Interviewer: The target is a bacterial haem-binding uptake Tiki superfamily ChaN domain-containing protein: MDLGKLLLKKIVDVAKDYLDSSTKDLEPRRQSRPEQRPEPKQEPEAIERTDAEWKTYFREILQREFSSYTLRENVKVTDLAGYVSDEFKLYKKRPNQVYKAEWGQPYTFVLESAGAPKAVVMLGDGHSHDSNVKYLIARMYAKKLGMPYINFYTQMPNERSYVVERVRKFLD

The starting minibinder is: MARRYSKRLQQNAKDAVADMAVNFLIDPSEDALDPAQLGYLLRYLPDFTAADAERILEENREYATDEAIEEYRRIKARVLRARR

Predicted structure:
Amino acid sequence: MDLGKLLLKKIVDVAKDYLDSSTKDLEPRRQSRPEQRPEPKQEPEAIERTDAEWKTYFREILQREFSSYTLRENVKVTDLAGYVSDEFKLYKKRPNQVYKAEWGQPYTFVLESAGAPKAVVMLGDGHSHDSNVKYLIARMYAKKLGMPYINFYTQMPNERSYVVERVRKFLD
Amino acid sequence: MARRYSKRLQQNAKDAVADMAVNFLIDPSEDALDPAQLGYLLRYLPDFTAADAERILEENREYATDEAIEEYRRIKARVLRARR
Repeated sequence: MDLGKLLLKKIVDVAKDYLDSSTKDLEPRRQSRPEQRPEPKQEPEAIERTDAEWKTYFREILQREFSSYTLRENVKVTDLAGYVSDEFKLYKKRPNQVYKAEWGQPYTFVLESAGAPKAVVMLGDGHSHDSNVKYLIARMYAKKLGMPYINFYTQMPNERSYVVERVRKFLD
Repeated sequence: MARRYSKRLQQNAKDAVADMAVNFLIDPSEDALDPAQLGYLLRYLPDFTAADAERILEENREYATDEAIEEYRRIKARVLRARR
């Protein structure tokens, strides 16, 4: 009945705070930038990278900016959780069901410190549809293991500063 | 011109907001509805309105778990107190 309206208010409140901040930054910065010609790549388009290009892009950022961590790639949920099953409620219209760790989407990256996994990074264009239930399983197992699940939407530009800030927030 | 971003990029951002909303409706947590990530996505949606957000949530209400509803009630109570 009303869950949508209150969650919506939270989304709107965040948007208002962001727009107020961005307007102030944009106005002074737009006037001071030396973009006299409109040929620059300042009109961002949807970024189109293959899965391999996205992995390379993120790998280079993570290796450079989080070099104190060991980076593992394409890590199966079973590599962290073992061949286990657990009961989760992933959908309102479905009963609690047993979900096997082996059904989870492999984590794109895992950041390790002192031989222990500390956070997982997951790239994808959607993490919650029925066709993407494997991402929900991977997220729930990361939560069960006490690790941040740090997702990124590959349909977005994923600027370097955004990537670094987001990963750092979850490691600090 | 009012629009800074292509229609395709804006639609991509809307799809990401919808996915984020569904993740929150399944299991509310900071990694599901992170204010910084939401702000990042909304940067690409200058015309995003309360009606857009309401439509996204209504279209996906079937995913809401009882746990999400309880967390929502807790957040609502806190927000209402802060406004007084």

Designer: Every structure and change in binding discussed here is a computed prediction, unconfirmed by measurement.

Interviewer: The first mutant makes L9W and Y40V in the binder. What do the original residues touch?

Designer: Leu9 rests against target Glu45, Ala46 and Pro157, while Tyr40 hydrogen-bonds to target Glu159 and the Asn158 backbone. The pair is computed to be strongly unfavorable. The binder shifts, with Trp9 meeting target Ala46, Glu48 and Gln155, and Val40 meeting Met156 and Pro157. Tryptophan's bulk, the loss of tyrosine's hydrogen bonds, or both may be responsible.

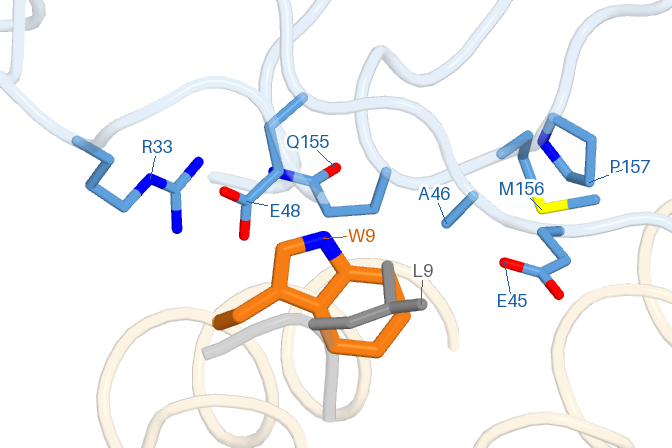
L9W is shown with the old side chain gray, the new one orange, and target residues including Ala46 and Pro157 blue. Each close-up shows one of several predicted models, with close polar atoms joined by dashes; the text counts only contacts that most of the models share.

Interviewer: What about I26P with A50L?

Designer: Ile26, in helix 1, contacts target Leu90 and Leu136, and Ala50, in helix 3, grazes target Val12. This mutant is computed to be highly unfavorable. No reliable pose emerges, so I can only infer that proline disrupts the helix and its hydrophobic contacts.

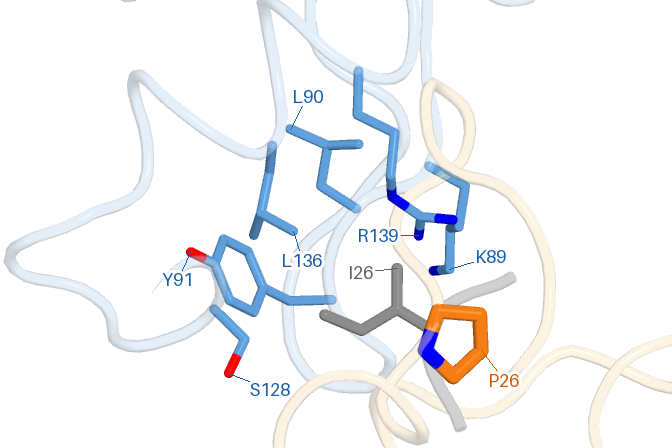
I26P is overlaid on the earlier pose near target Leu90 and Leu136.

Interviewer: And E30D with D31N?

Designer: In this binder loop, Glu30 has no lasting contact and Asp31 brushes target Phe170. The result is computed to be neutral. Asp30 stays free and Asn31 only skims target Pro148, Tyr149 and Phe170, probably too lightly to matter.

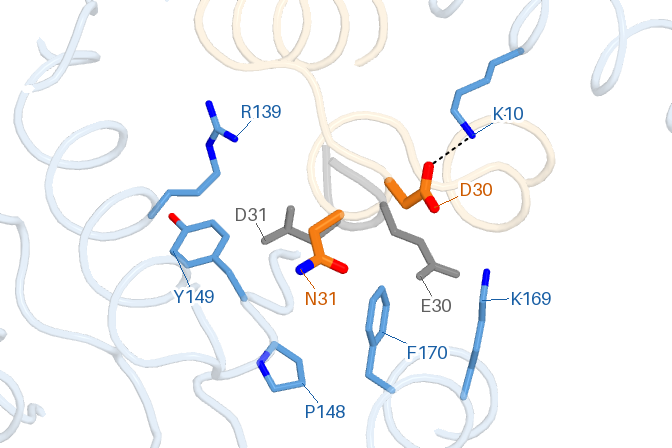
D31N and E30D appear with target Pro148, Tyr149 and Phe170.

Interviewer: How does L9I with D34E fare?

Designer: Leu9 lies against target Glu45, Ala46 and Pro157, and the binder's loop residue Asp34 forms salt bridges with target Arg166 and Lys169. Binding is computed to be about unchanged. Ile9 keeps Pro157, while Glu34 keeps the Arg166 bridge and reaches target Phe170. Preserving hydrophobicity and charge may suffice.

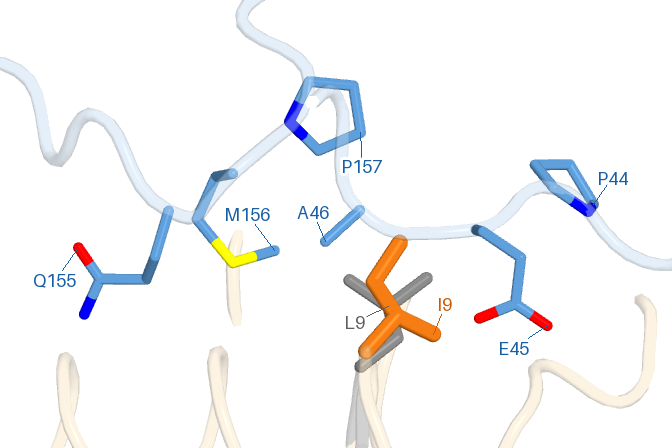
L9I is drawn with target Ala46, Met156 and Pro157.

Interviewer: What happens with R8K and Q37L?

Designer: Arg8 pairs with target Glu48, and Gln37, in helix 2, hydrogen-bonds to target Tyr162 and Arg166. Together the mutations are computed to be neutral. Those polar links disappear, but Leu37 settles against target Tyr153 and Arg166, which may compensate.

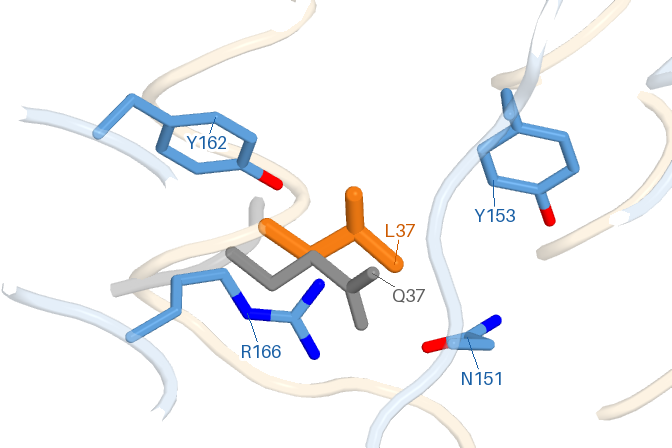
Q37L is shown among target Tyr153, Tyr162 and Arg166.

Interviewer: What comes of D19P with F48Y?

Designer: Asp19, in helix 1, hydrogen-bonds to target Ser128, Tyr153 and the His127 backbone, while Phe48, in a binder loop, makes no stable contact. The change is computed to be severely unfavorable, leaving no dependable pose. Proline probably both removes those bonds and distorts the helix.

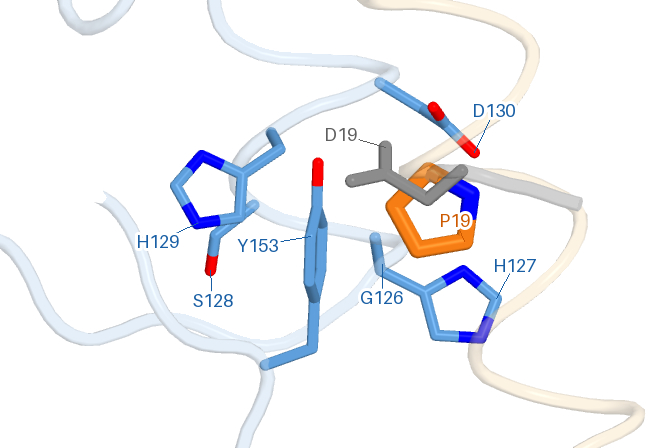
D19P appears with target His127, Ser128 and Tyr153.

Interviewer: Suppose E30I accompanies D34E?

Designer: Glu30 has no steady partner, and Asp34 bridges to target Arg166 and Lys169. This pair is computed to be neutral, so the starting design remains the current lead. In a shifted pose, Ile30 meets target Arg139 and Met140, and Glu34 retains Arg166. The added packing may merely offset losses such as the Lys169 bridge.

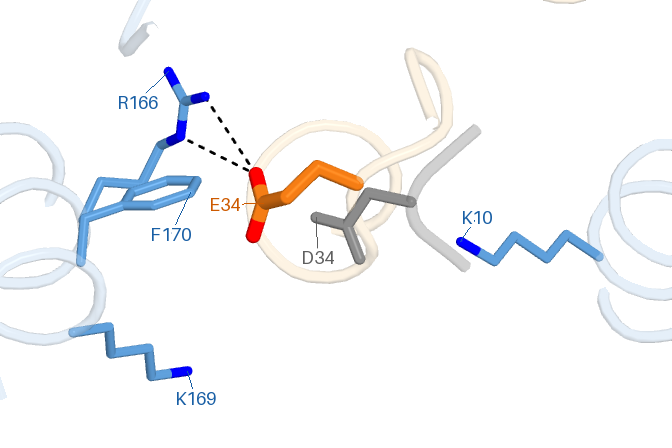
D34E is drawn beside target Arg166, Lys169 and Phe170.

Interviewer: What do D19R and L25I do?

Designer: Asp19 bonds to target His127, Ser128 and Tyr153, and Leu25 leans on target Leu7. The mutant is computed to be unfavorable. As the binder moves, Arg19 bonds to the target's Gly126 backbone and touches Tyr153 without bonding, while Ile25 scarcely reaches Leu7. A long, positive side chain may fit poorly in aspartate's place, though both mutations could contribute.

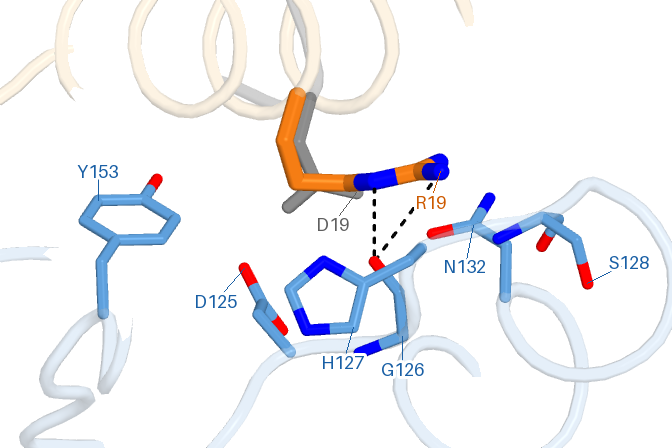
D19R is shown with target Gly126, Ser128 and Tyr153.

Interviewer: How about R4A with A18V?

Designer: Neither Arg4, in the binder's opening loop, nor Ala18, in helix 1, holds a target contact. The pair is computed to be favorable and becomes the current lead. The new residues make no steady contact either, but the pose shifts: binder Pro28 bonds through its backbone to target Lys143, and binder Asp31 to the target's Tyr149 backbone. The benefit seems indirect, and neither mutation can be credited alone.

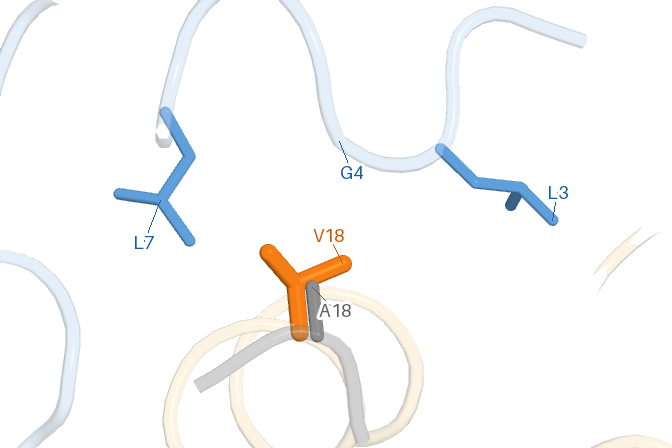
A18V appears with target Leu3, Gly4 and Leu7, with the old binder overlaid on the new pose.

Interviewer: On that design, what follows from R8N and M20L?

Designer: Arg8 forms a salt bridge with target Glu48, and the backbone of Met20 bonds to target Tyr153. Their replacement is computed to be unfavorable. Asn8 loses contact, Leu20 only rests against Tyr153, and the new bonds from binder Pro28 and Asp31 vanish. Since the R8K mutant tolerates losing the bridge, the wider rearrangement may matter more.

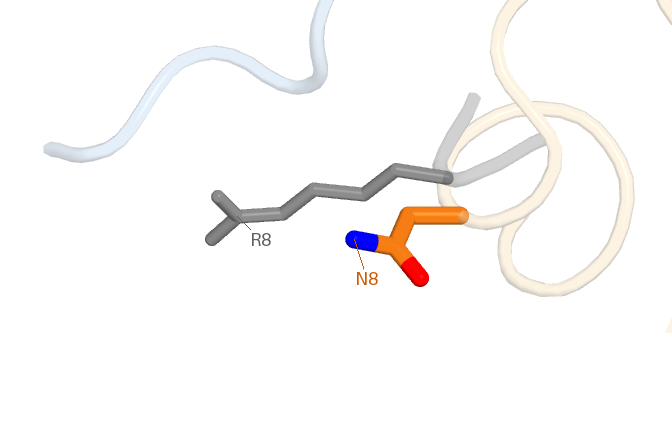
R8N is shown with the old binder overlaid on the new pose and no target residue near enough to draw.

Interviewer: And D19E with F48L?

Designer: In the current lead, Asp19 touches target Gly126 and bonds to Tyr153, while Phe48 has no regular partner. The outcome is computed to be strongly unfavorable. Glu19 bonds to the Gly126 backbone instead, binder Met20 also loses its Tyr153 bond, and Leu48 stays unengaged. The charge is conserved, so side-chain length at position 19 may be critical.

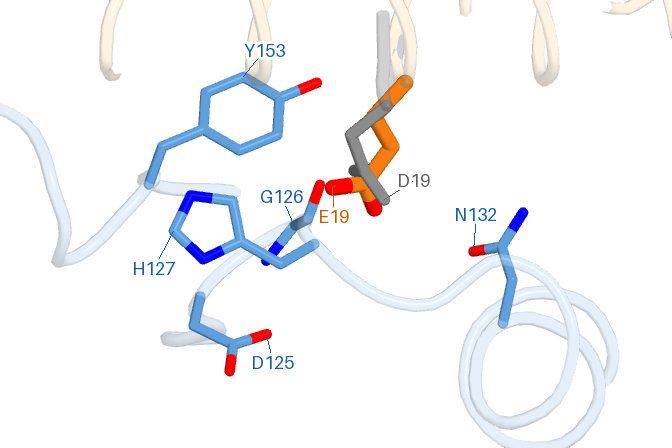
D19E is drawn near target Gly126 and Tyr153, with the old binder placed on the new pose.

Interviewer: What about D15T with D19Y?

Designer: Along helix 1, Asp15 hydrogen-bonds to target His127, and Asp19 to target Tyr153. This combination is computed to be unfavorable. Thr15 disengages, while Tyr19 spreads over target Ile11, Gly126, His127 and Asp130 and bonds to Ser131. Those contacts apparently cannot replace the lost bonds to His127 and Tyr153.

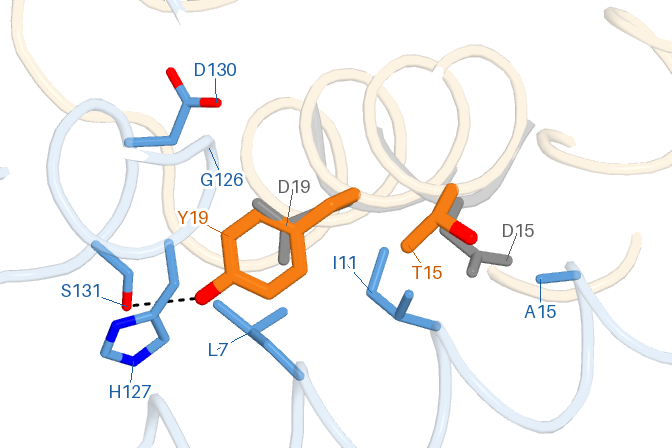
D19Y and D15T appear near target His127 and Ser131, with the old binder overlaid on the new pose.

Interviewer: How do L45D and K76I fare?

Designer: Leu45, in a binder loop, and Lys76, in helix 4, both lack stable target contacts. The mutant is computed to be favorable and takes over as the current lead. Neither new residue engages the target, and the shifted binder loses backbone bonds to target Arg139. The contacts do not explain the gain.

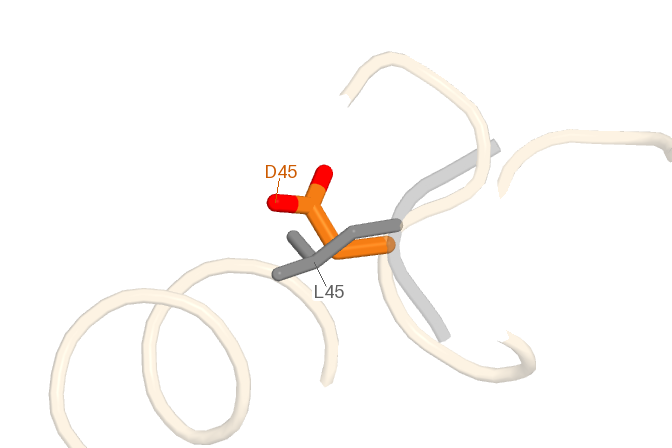
L45D is shown with the old binder placed on the new pose and no target residue within drawing range.

Interviewer: What happens with Y5W and E62D?

Designer: Tyr5, in the opening loop, lies against target Glu45, and Glu62, in helix 3, brushes target Tyr91 and Lys92. The effect is computed to be neutral. The pose shifts, with Trp5 grazing Glu45 and Asp62 skimming target Lys92 and Lys93, suggesting that both positions are peripheral.

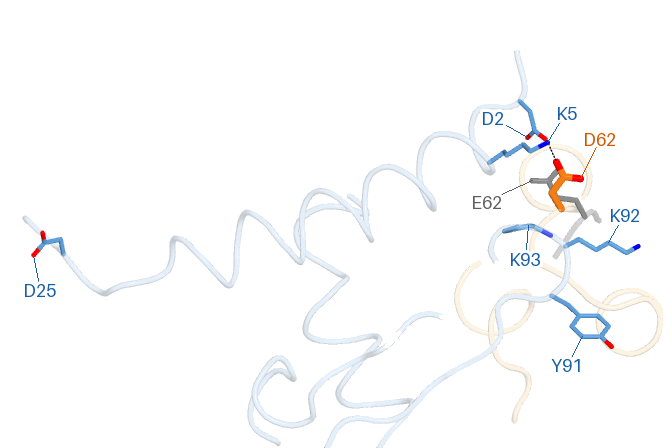
E62D is drawn with target Tyr91, Lys92 and Lys93.

Interviewer: And L9W with Y40F?

Designer: Leu9 now sits against target Met156 and Pro157, and Tyr40 bonds to target Asn158 and Glu159. The pair is computed to be highly unfavorable. Trp9 again meets target Ala46, Glu48 and Gln155, while Phe40, lacking the hydroxyl, moves to Ala46, Met156 and Pro157. Binder Arg8, Asn12 and Met20 lose polar links. Both L9W mutants also remove that hydroxyl, so crowding and lost bonds cannot be separated as causes.

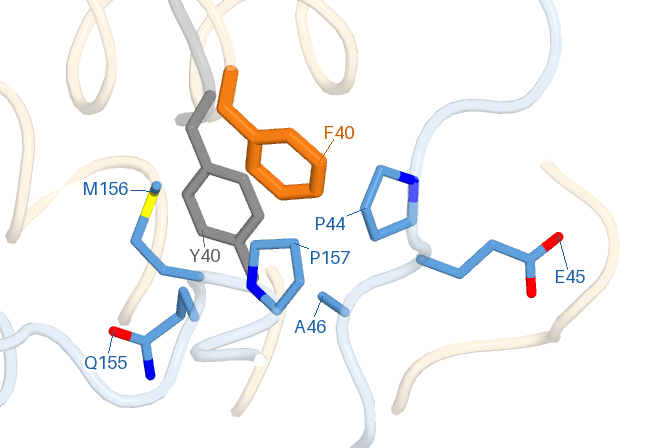
Y40F appears near target Ala46, Met156 and Pro157, with the old binder overlaid on the new pose.

Interviewer: Which design is best overall?

Designer: The one carrying R4A, A18V, L45D and K76I, computed to be far more favorable than the start, with a confidently predicted interface: MARAYSKRLQQNAKDAVVDMAVNFLIDPSEDALDPAQLGYLLRYDPDFTAADAERILEENREYATDEAIEEYRRIIARVLRARR

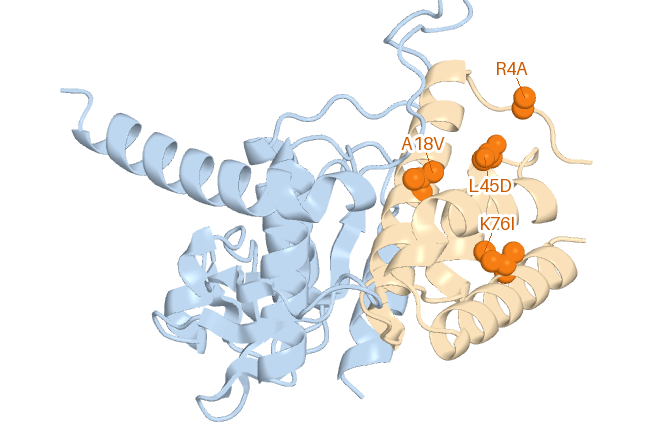
The final complex shows the target in pale blue and the binder in pale orange, with changed side chains as orange spheres.

Interviewer: What does this target want from a binder?

Designer: The predictions favor a short aspartate at binder position 19 for target Tyr153, and tyrosine at 40 for target Asn158 and Glu159. They favor leucine or isoleucine at 9 against target Pro157, isoleucine at 26 against target Leu90 and Leu136, and an acid at 34 facing target Arg166. Binder Asp27 and Asp31 add salt bridges to target Lys143 and Arg139, while binder Leu41 and Tyr44 cover target Met156.

Because the mutations come in pairs, these individual preferences are inferences. The predictions argue against proline in helix 1, replacing Asp19, and combining tryptophan at 9 with loss of the Tyr40 hydroxyl. They favor keeping that core intact and varying positions without steady target contacts, where the computed gains arise.